# Design review: a nanobody against streptothricin hydrolase

Target, streptothricin hydrolase: MKRALLAIDVQYEYFTGKMPIQYPAGTFEKILQAVDAANRSKIAVILIRHGSPQKDAAVFKQGSREWDIHEELMKREHLRIIDKNLPGSFTNTELGDLLREIGIDTIVVCGYMTQMCCDTTARQAVHLGFSVEFLSDATGTLDIANYAGKITAAELHKAILVTQAMRFSQVISTDEWIKNVTGDGSVRQEAHGV

Starting nanobody, numbered sequentially along the chain: QVQLVESGGGLVQAGGSLRLSCAASRSIIRFYLMGWYRQAPGKQRELVADISRRGRPYYADSVKGRFTIARDNAKNTAYLQMNSLKPEDTAVYYCNAVYFSGKFERLWGQGTQVTVSS

The predicted pose of the binder on its target:
């Protein structure tokens, strides 16, 4: 199993901008923990950055502070930053070619938002032949209201996790994922020696 | 055992140009990515540019339009053409290559100083 960790759209728009992430609590700390574990285990870390190239963009305006990737994430070792303009990280980007060229078969998803760029990227990846691990507490969202209705961040997040687990991804907590990539099955045997 | 030998650094006035080279002691075809990172005093090492085995470049926003990366597999060398240099480009530039040998691995050059005076 050759993994790459995608940290999707961890940008200031979701922290201090117009779209502050609300749920679950502590997603950013879990993202950093996943990235640190990936780097210790020599798993490729790729940062995805969403941008709106339109000069009057309301969110994710290219060149703005809100478009910047969070500085604490930028400090971590990463293989490449991939810029995108659509929710799916593979659409009109070099991501697919890069992953195949370095021999990746499994994508680990963390970042924002659970129902949008994370969900779209995970579904794209499955259709492209990748396995997906979707980090349940290192992805997050906010309350959404539009013409179709309204939903809380918690309801939306759960709905997407449940759907991901049906057909697309292994949905897994960050702590369990870290144990899997830094430990081995012998720890489980020792702990359950019954 | 592959070694990366860097050259082309030096002192240049703002607005000037330099070309960095990174020559590998063996074939670079196995390198999925080759490129440069840079580190200014008191700062973290940052990716400047890299180029995939298929020739697809990436550039940091701070250098887009001014720097051009190329790789020549026949000569086992990568090149970074740096134009319109600014004092902010002053750093030690490190060649980097990425390959996979059971795990994701990196090779680093020794670094070359680039100094841009105003």

Every structure and binding effect described here was predicted by computation rather than measured.

## 1. p.Phe100Tyr

In CDR3, p.Phe100Tyr left the binder predicted to hold the target about as tightly as the starting design did. Either ring rested against target Lys2, so the added hydroxyl apparently offered little. The starting design remained the current lead.

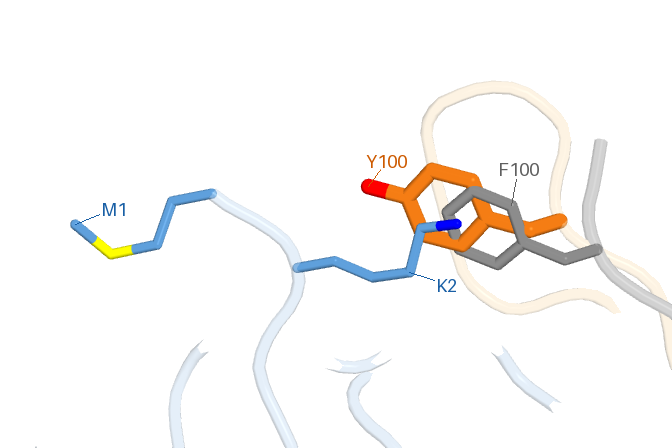
Binder edit p.Phe100Tyr beside target Met1 and Lys2, with the old side chain gray, the new one orange and target residues blue. Only one of the repeated predictions is pictured each time, with dashes for its possible hydrogen bonds; a bond that most other predictions lack is treated as absent in the text.

## 2. p.Leu33Asp, p.Asp50Glu and p.Arg56Lys

With p.Leu33Asp made in CDR1 and p.Asp50Glu and p.Arg56Lys in CDR2, the binder was expected to bind far worse than the current lead. Leu33 had nestled against target Leu79 and Leu98, while Asp50 and Arg56 had formed salt bridges with target Arg80 and Asp97, respectively. The mutant could not be placed reliably on the target and was dropped. A charge among leucines was plausibly costly, but the edits were not separated here.

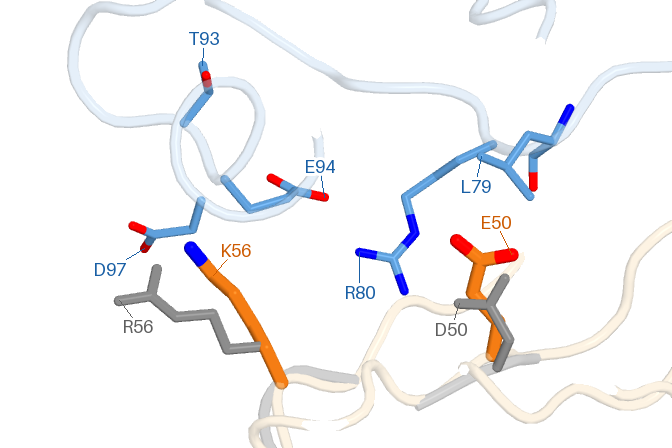
Edits p.Arg56Lys and p.Asp50Glu laid onto the earlier design's pose, with target Leu79, Arg80, Glu94 and Asp97.

## 3. p.Phe100Asn

The p.Phe100Asn mutant, set against the current lead, was a stronger predicted binder. Asn100 kept the contact with target Lys2. Elsewhere, binder Leu33 reached target Ile102, binder Ser52 hydrogen-bonded to target Glu101, and binder Phe104 gained a backbone-to-backbone hydrogen bond with target Lys42. Binder Arg53 and Arg54 lost contacts with Glu101, including a salt bridge. The smaller, polar side chain may have let the loops settle more favorably. This mutant became the current lead.

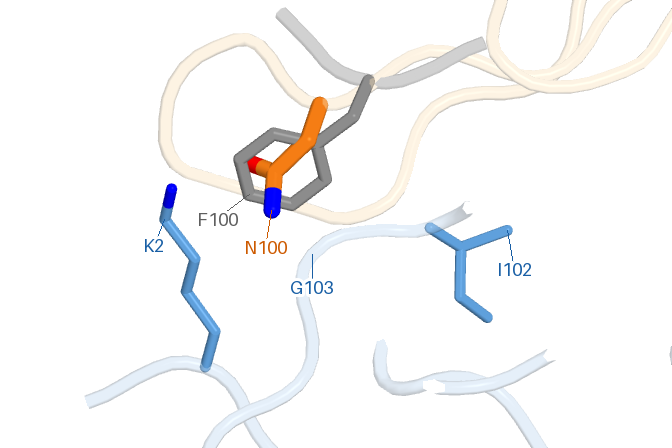
Edit p.Phe100Asn with target Lys2, Ile102 and Gly103.

## 4. p.Asp50Glu

Carrying p.Asp50Glu in CDR2, the binder formed a far weaker predicted interaction than the current lead. The salt bridge to target Arg80 survived, and binder Tyr32 and Phe104 even gained contacts, so the contacts did not explain the loss. The longer acid may have fitted the space poorly. Asp50 was retained.

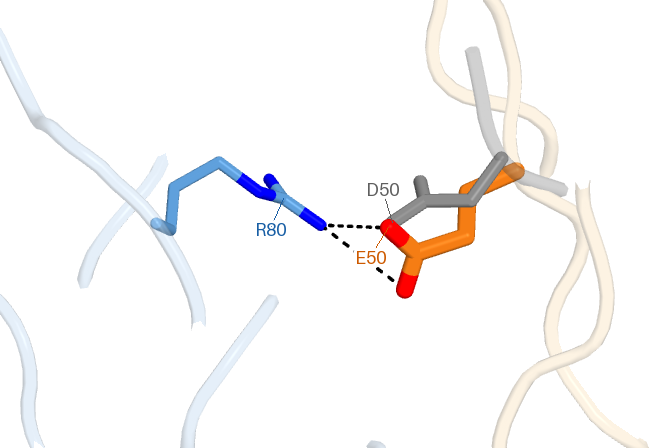
Edit p.Asp50Glu with target Arg80.

## 5. p.Tyr32Phe, p.Tyr58Ser and p.Phe104Tyr

The modeled complex suggested that p.Tyr32Phe, p.Tyr58Ser and p.Phe104Tyr, one in each CDR, greatly loosened binding versus the current lead. Phe32 still lay against target Glu101 and Ile102, but Ser58 only grazed target Arg80, where tyrosine had covered both Arg80 and Glu94.

Binder Tyr104 kept target Ala44 but exchanged Ile43, Leu79 and the Lys42 backbone bond for the target's Ile102 and Ile104. Binder Glu105 also lost its salt bridge to Lys42. Either disturbed patch could have contributed, and none of the edits was kept.

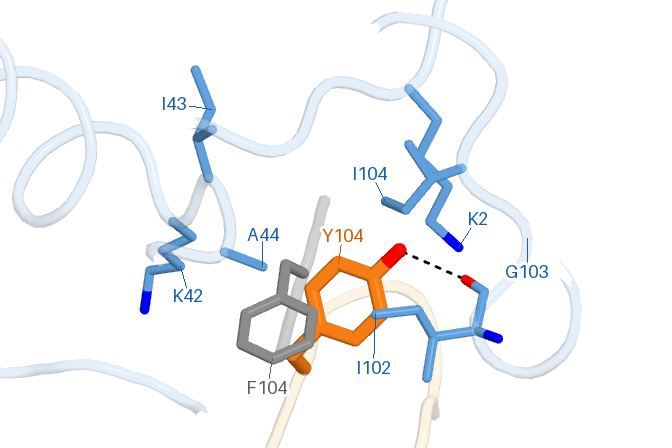
Edit p.Phe104Tyr with target Lys42, Ile43, Ala44, Ile102 and Ile104.

## 6. p.Arg56Tyr

In CDR2, p.Arg56Tyr left the binder predicted to bind much less tightly than the current lead. Arginine had formed salt bridges with Asp97 and Glu101 on a target helix, whereas tyrosine merely brushed Glu101. A neutral ring presumably could not replace a positive charge facing this acidic surface. Arg56 stayed.

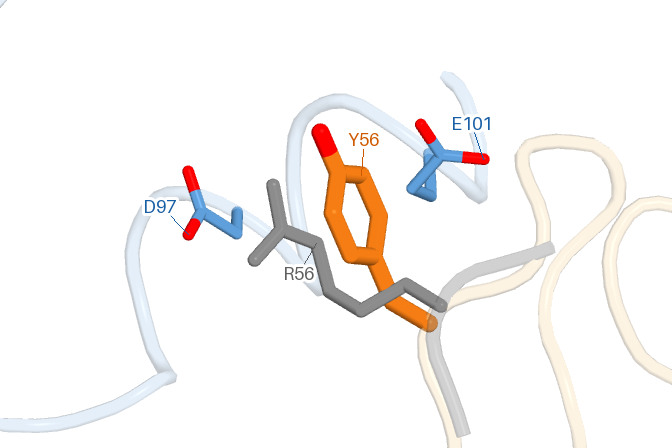
Edit p.Arg56Tyr with target Asp97 and Glu101.

## 7. p.Tyr58Ala

Once p.Tyr58Ala was made in CDR2, the binder was expected to bind far worse than the current lead. Alanine still touched target Arg80 but no longer reached Glu94. Binder Arg53 gained bonds to target Glu101 while Ser52 lost one. A methyl group was probably too small to replace the ring's broad surface, and the edit was discarded.

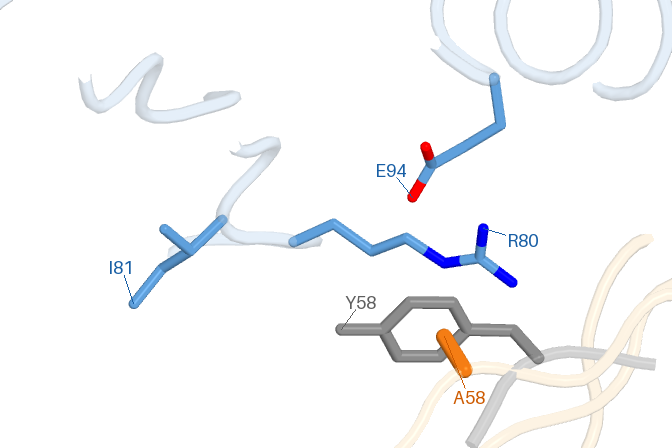
Edit p.Tyr58Ala with target Arg80, Ile81 and Glu94.

## 8. p.Arg56Glu, p.Asn100Asp and p.Lys103Arg

The mutant combining p.Arg56Glu, p.Asn100Asp and p.Lys103Arg was a weaker predicted binder than the current lead. In CDR3, Asp100 gained a salt bridge with target Lys2, and Arg103 traded contact with target Lys42 for a hydrogen bond to the Ser41 backbone. In CDR2, Glu56 lost the bridges to target Asp97 and Glu101 and found no lasting partner. Reversing the charge beside those acids may have outweighed any gains, though no edit was isolated. All three were dropped.

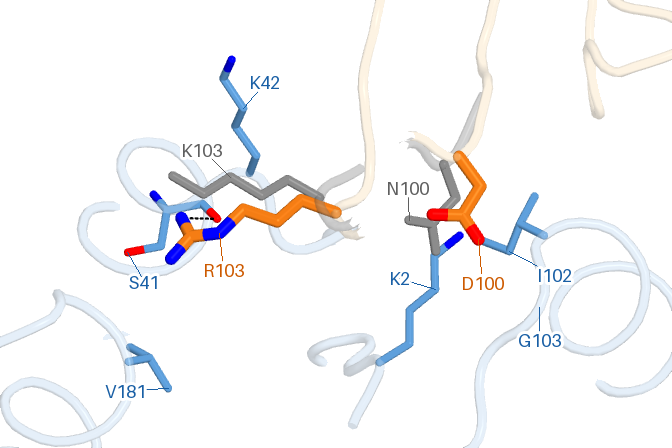
Edits p.Lys103Arg and p.Asn100Asp with target Lys2, Ser41 and Lys42.

## 9. p.Asp50Tyr

Carrying p.Asp50Tyr, the binder formed a much weaker computed interaction than the current lead. Tyrosine leaned on target Arg80 without the salt bridge, and the binder shifted, losing contacts with target Lys42, Glu101 and Ile102. Together with the glutamate result, this suggested that position 50 needed both negative charge and a short side chain. Asp50 again stayed.

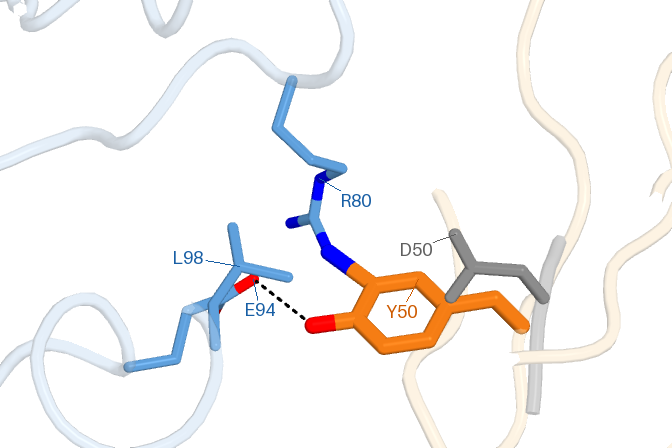
Edit p.Asp50Tyr with target Arg80, Glu94 and Leu98.

## 10. p.Tyr58Ser

The modeled complex suggested that p.Tyr58Ser alone loosened binding versus the current lead. Like alanine, serine kept target Arg80 and lost Glu94. Its penalty was smaller, perhaps helped by a new hydrogen bond from the binder's Arg56 backbone to Arg80. Neither small residue matched tyrosine, which was retained.

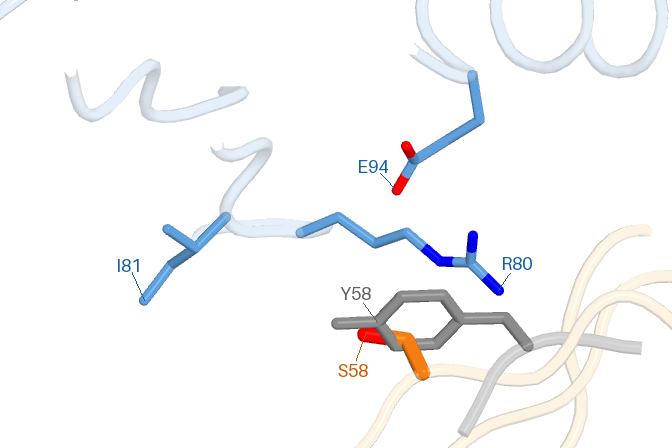
Edit p.Tyr58Ser with target Arg80, Ile81 and Glu94.

## 11. p.Ser52Pro

In CDR2, p.Ser52Pro left the binder predicted to bind far less tightly than the current lead. Serine had touched and hydrogen-bonded to target Glu101; with proline, no dependable binding arrangement emerged. Proline restricts the backbone and lacks an amide hydrogen, so it may have distorted the loop. The edit was rejected.

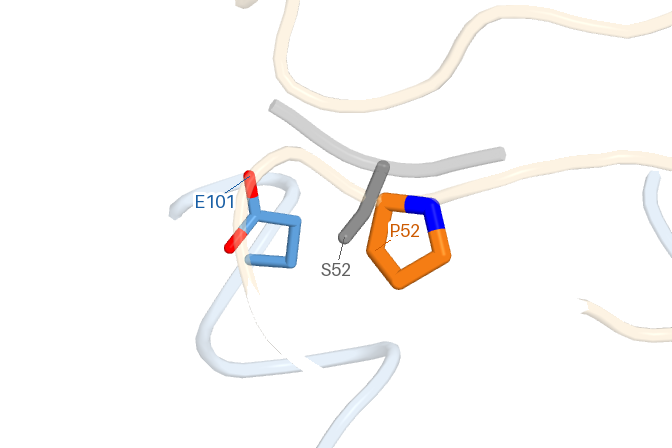
Edit p.Ser52Pro with target Glu101.

## 12. p.Tyr32His

With p.Tyr32His made in CDR1, the binder was expected to bind better than the current lead. Histidine lay against target Glu101 and Ile102 just as tyrosine had, leaving the gain unexplained by contacts. His32 joined Asn100 in the current lead.

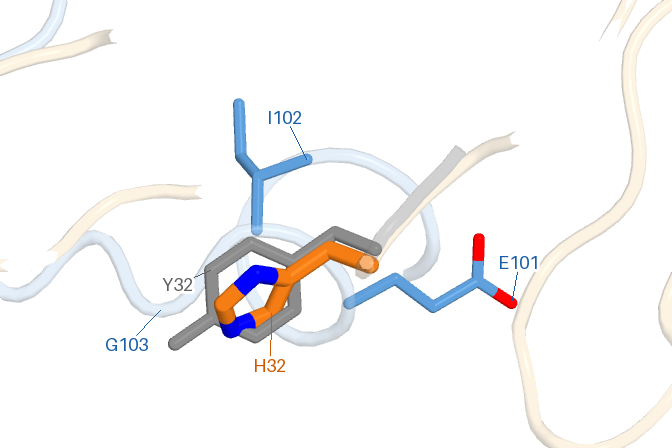
Edit p.Tyr32His with target Glu101, Ile102 and Gly103.

## 13. p.His32Asn, p.Ser52Gly and p.Phe104Ile

The mutant combining p.His32Asn, p.Ser52Gly and p.Phe104Ile, set against the current lead, was a stronger predicted binder. Asn32 kept target Ile102 and hydrogen-bonded to the Glu101 backbone near the helix end, where carbonyls are often free to accept such bonds. Gly52 scarcely met Glu101, but the neighboring binder Arg53 gained a backbone hydrogen bond to it.

Binder Ile104 preserved the backbone bond to target Lys42 and the contacts with Ala44 and Leu79, while resting on Lys42 instead of Ile43. An aromatic ring therefore seemed unnecessary there. No single edit could be credited, and all three entered the current lead.

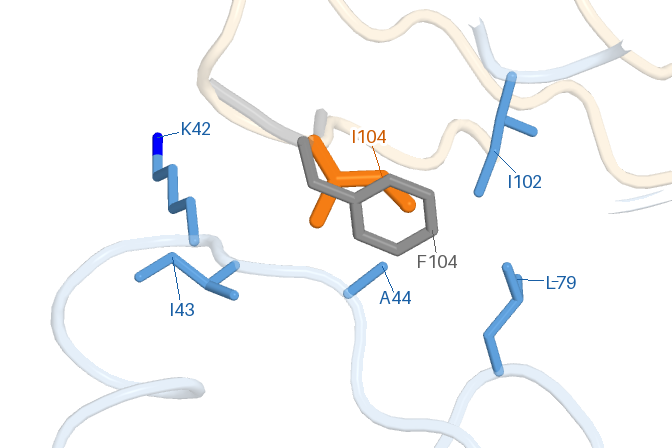
Edit p.Phe104Ile with target Lys42, Ile43, Ala44 and Leu79.

## 14. p.Gly52Tyr

Carrying p.Gly52Tyr, the binder formed a predicted interaction that roughly matched that of the current lead. Where glycine had hardly reached the target, tyrosine lay against its Asp97, Leu98 and Glu101 and hydrogen-bonded to Glu94 and the Leu98 backbone. However, binder Tyr58 no longer rested on Glu94, and binder Asn100 lost a backbone bond to target Lys2. Gains and losses may have canceled, and Gly52 stayed.

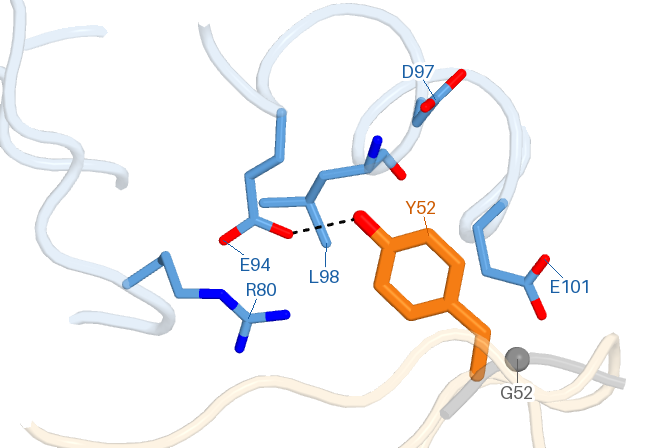
Edit p.Gly52Tyr with target Glu94, Asp97, Leu98 and Glu101.

## 15. p.Gly52Arg

The modeled complex suggested that p.Gly52Arg loosened binding versus the current lead. Arginine formed a salt bridge with target Asp97 and touched Glu101 more fully than glycine had. Yet binder Arg56 no longer rested on Asp97, and binder Arg53 lost its backbone bond to Glu101. Another arginine may have competed with those already in CDR2. The edit was not kept.

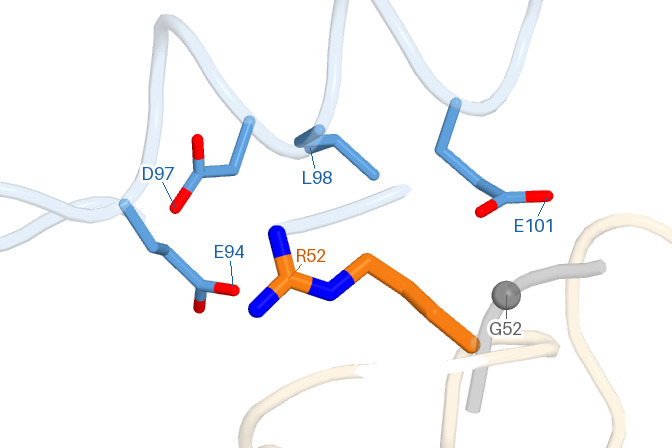
Edit p.Gly52Arg with target Glu94, Asp97, Leu98 and Glu101.

## The final design and what the predictions favored

The best design was mutant 13, which differed from the start by p.Tyr32Asn, p.Ser52Gly, p.Phe100Asn and p.Phe104Ile. It was predicted to bind far better than the starting nanobody, with a confidently modeled interface.

Final sequence: QVQLVESGGGLVQAGGSLRLSCAASRSIIRFNLMGWYRQAPGKQRELVADIGRRGRPYYADSVKGRFTIARDNAKNTAYLQMNSLKPEDTAVYYCNAVYNSGKIERLWGQGTQVTVSS

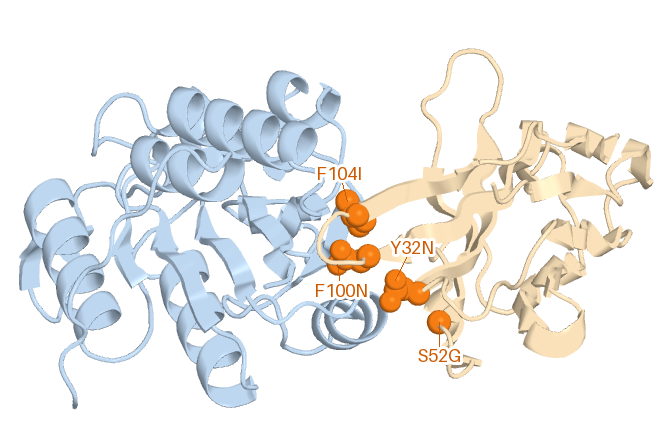
The whole final complex, with the target pale blue, the binder pale orange and side chains that differ from the start as orange spheres.

The predictions favored three CDR2 anchors: a short acid, Asp50, paired with target Arg80; a positive Arg56 facing target Asp97; and the broad ring of Tyr58 spanning target Arg80 and Glu94. Around these, they favored smaller polar residues at binder positions 32 and 100, where the final asparagines bonded to the backbone of target Glu101 and Ile102. The best design also had hydrophobic residues at binder position 33, against target Ile102, and position 104, against target Ala44 and Leu79, although neither position was edited alone.

The predictions disfavored enlarging binder Asp50, removing the positive charge of Arg56 or trimming Tyr58. Position 52 accommodated serine, glycine or tyrosine, but fared worse with arginine and far worse with proline. Added contacts, even salt bridges, did not by themselves ensure tighter predicted binding.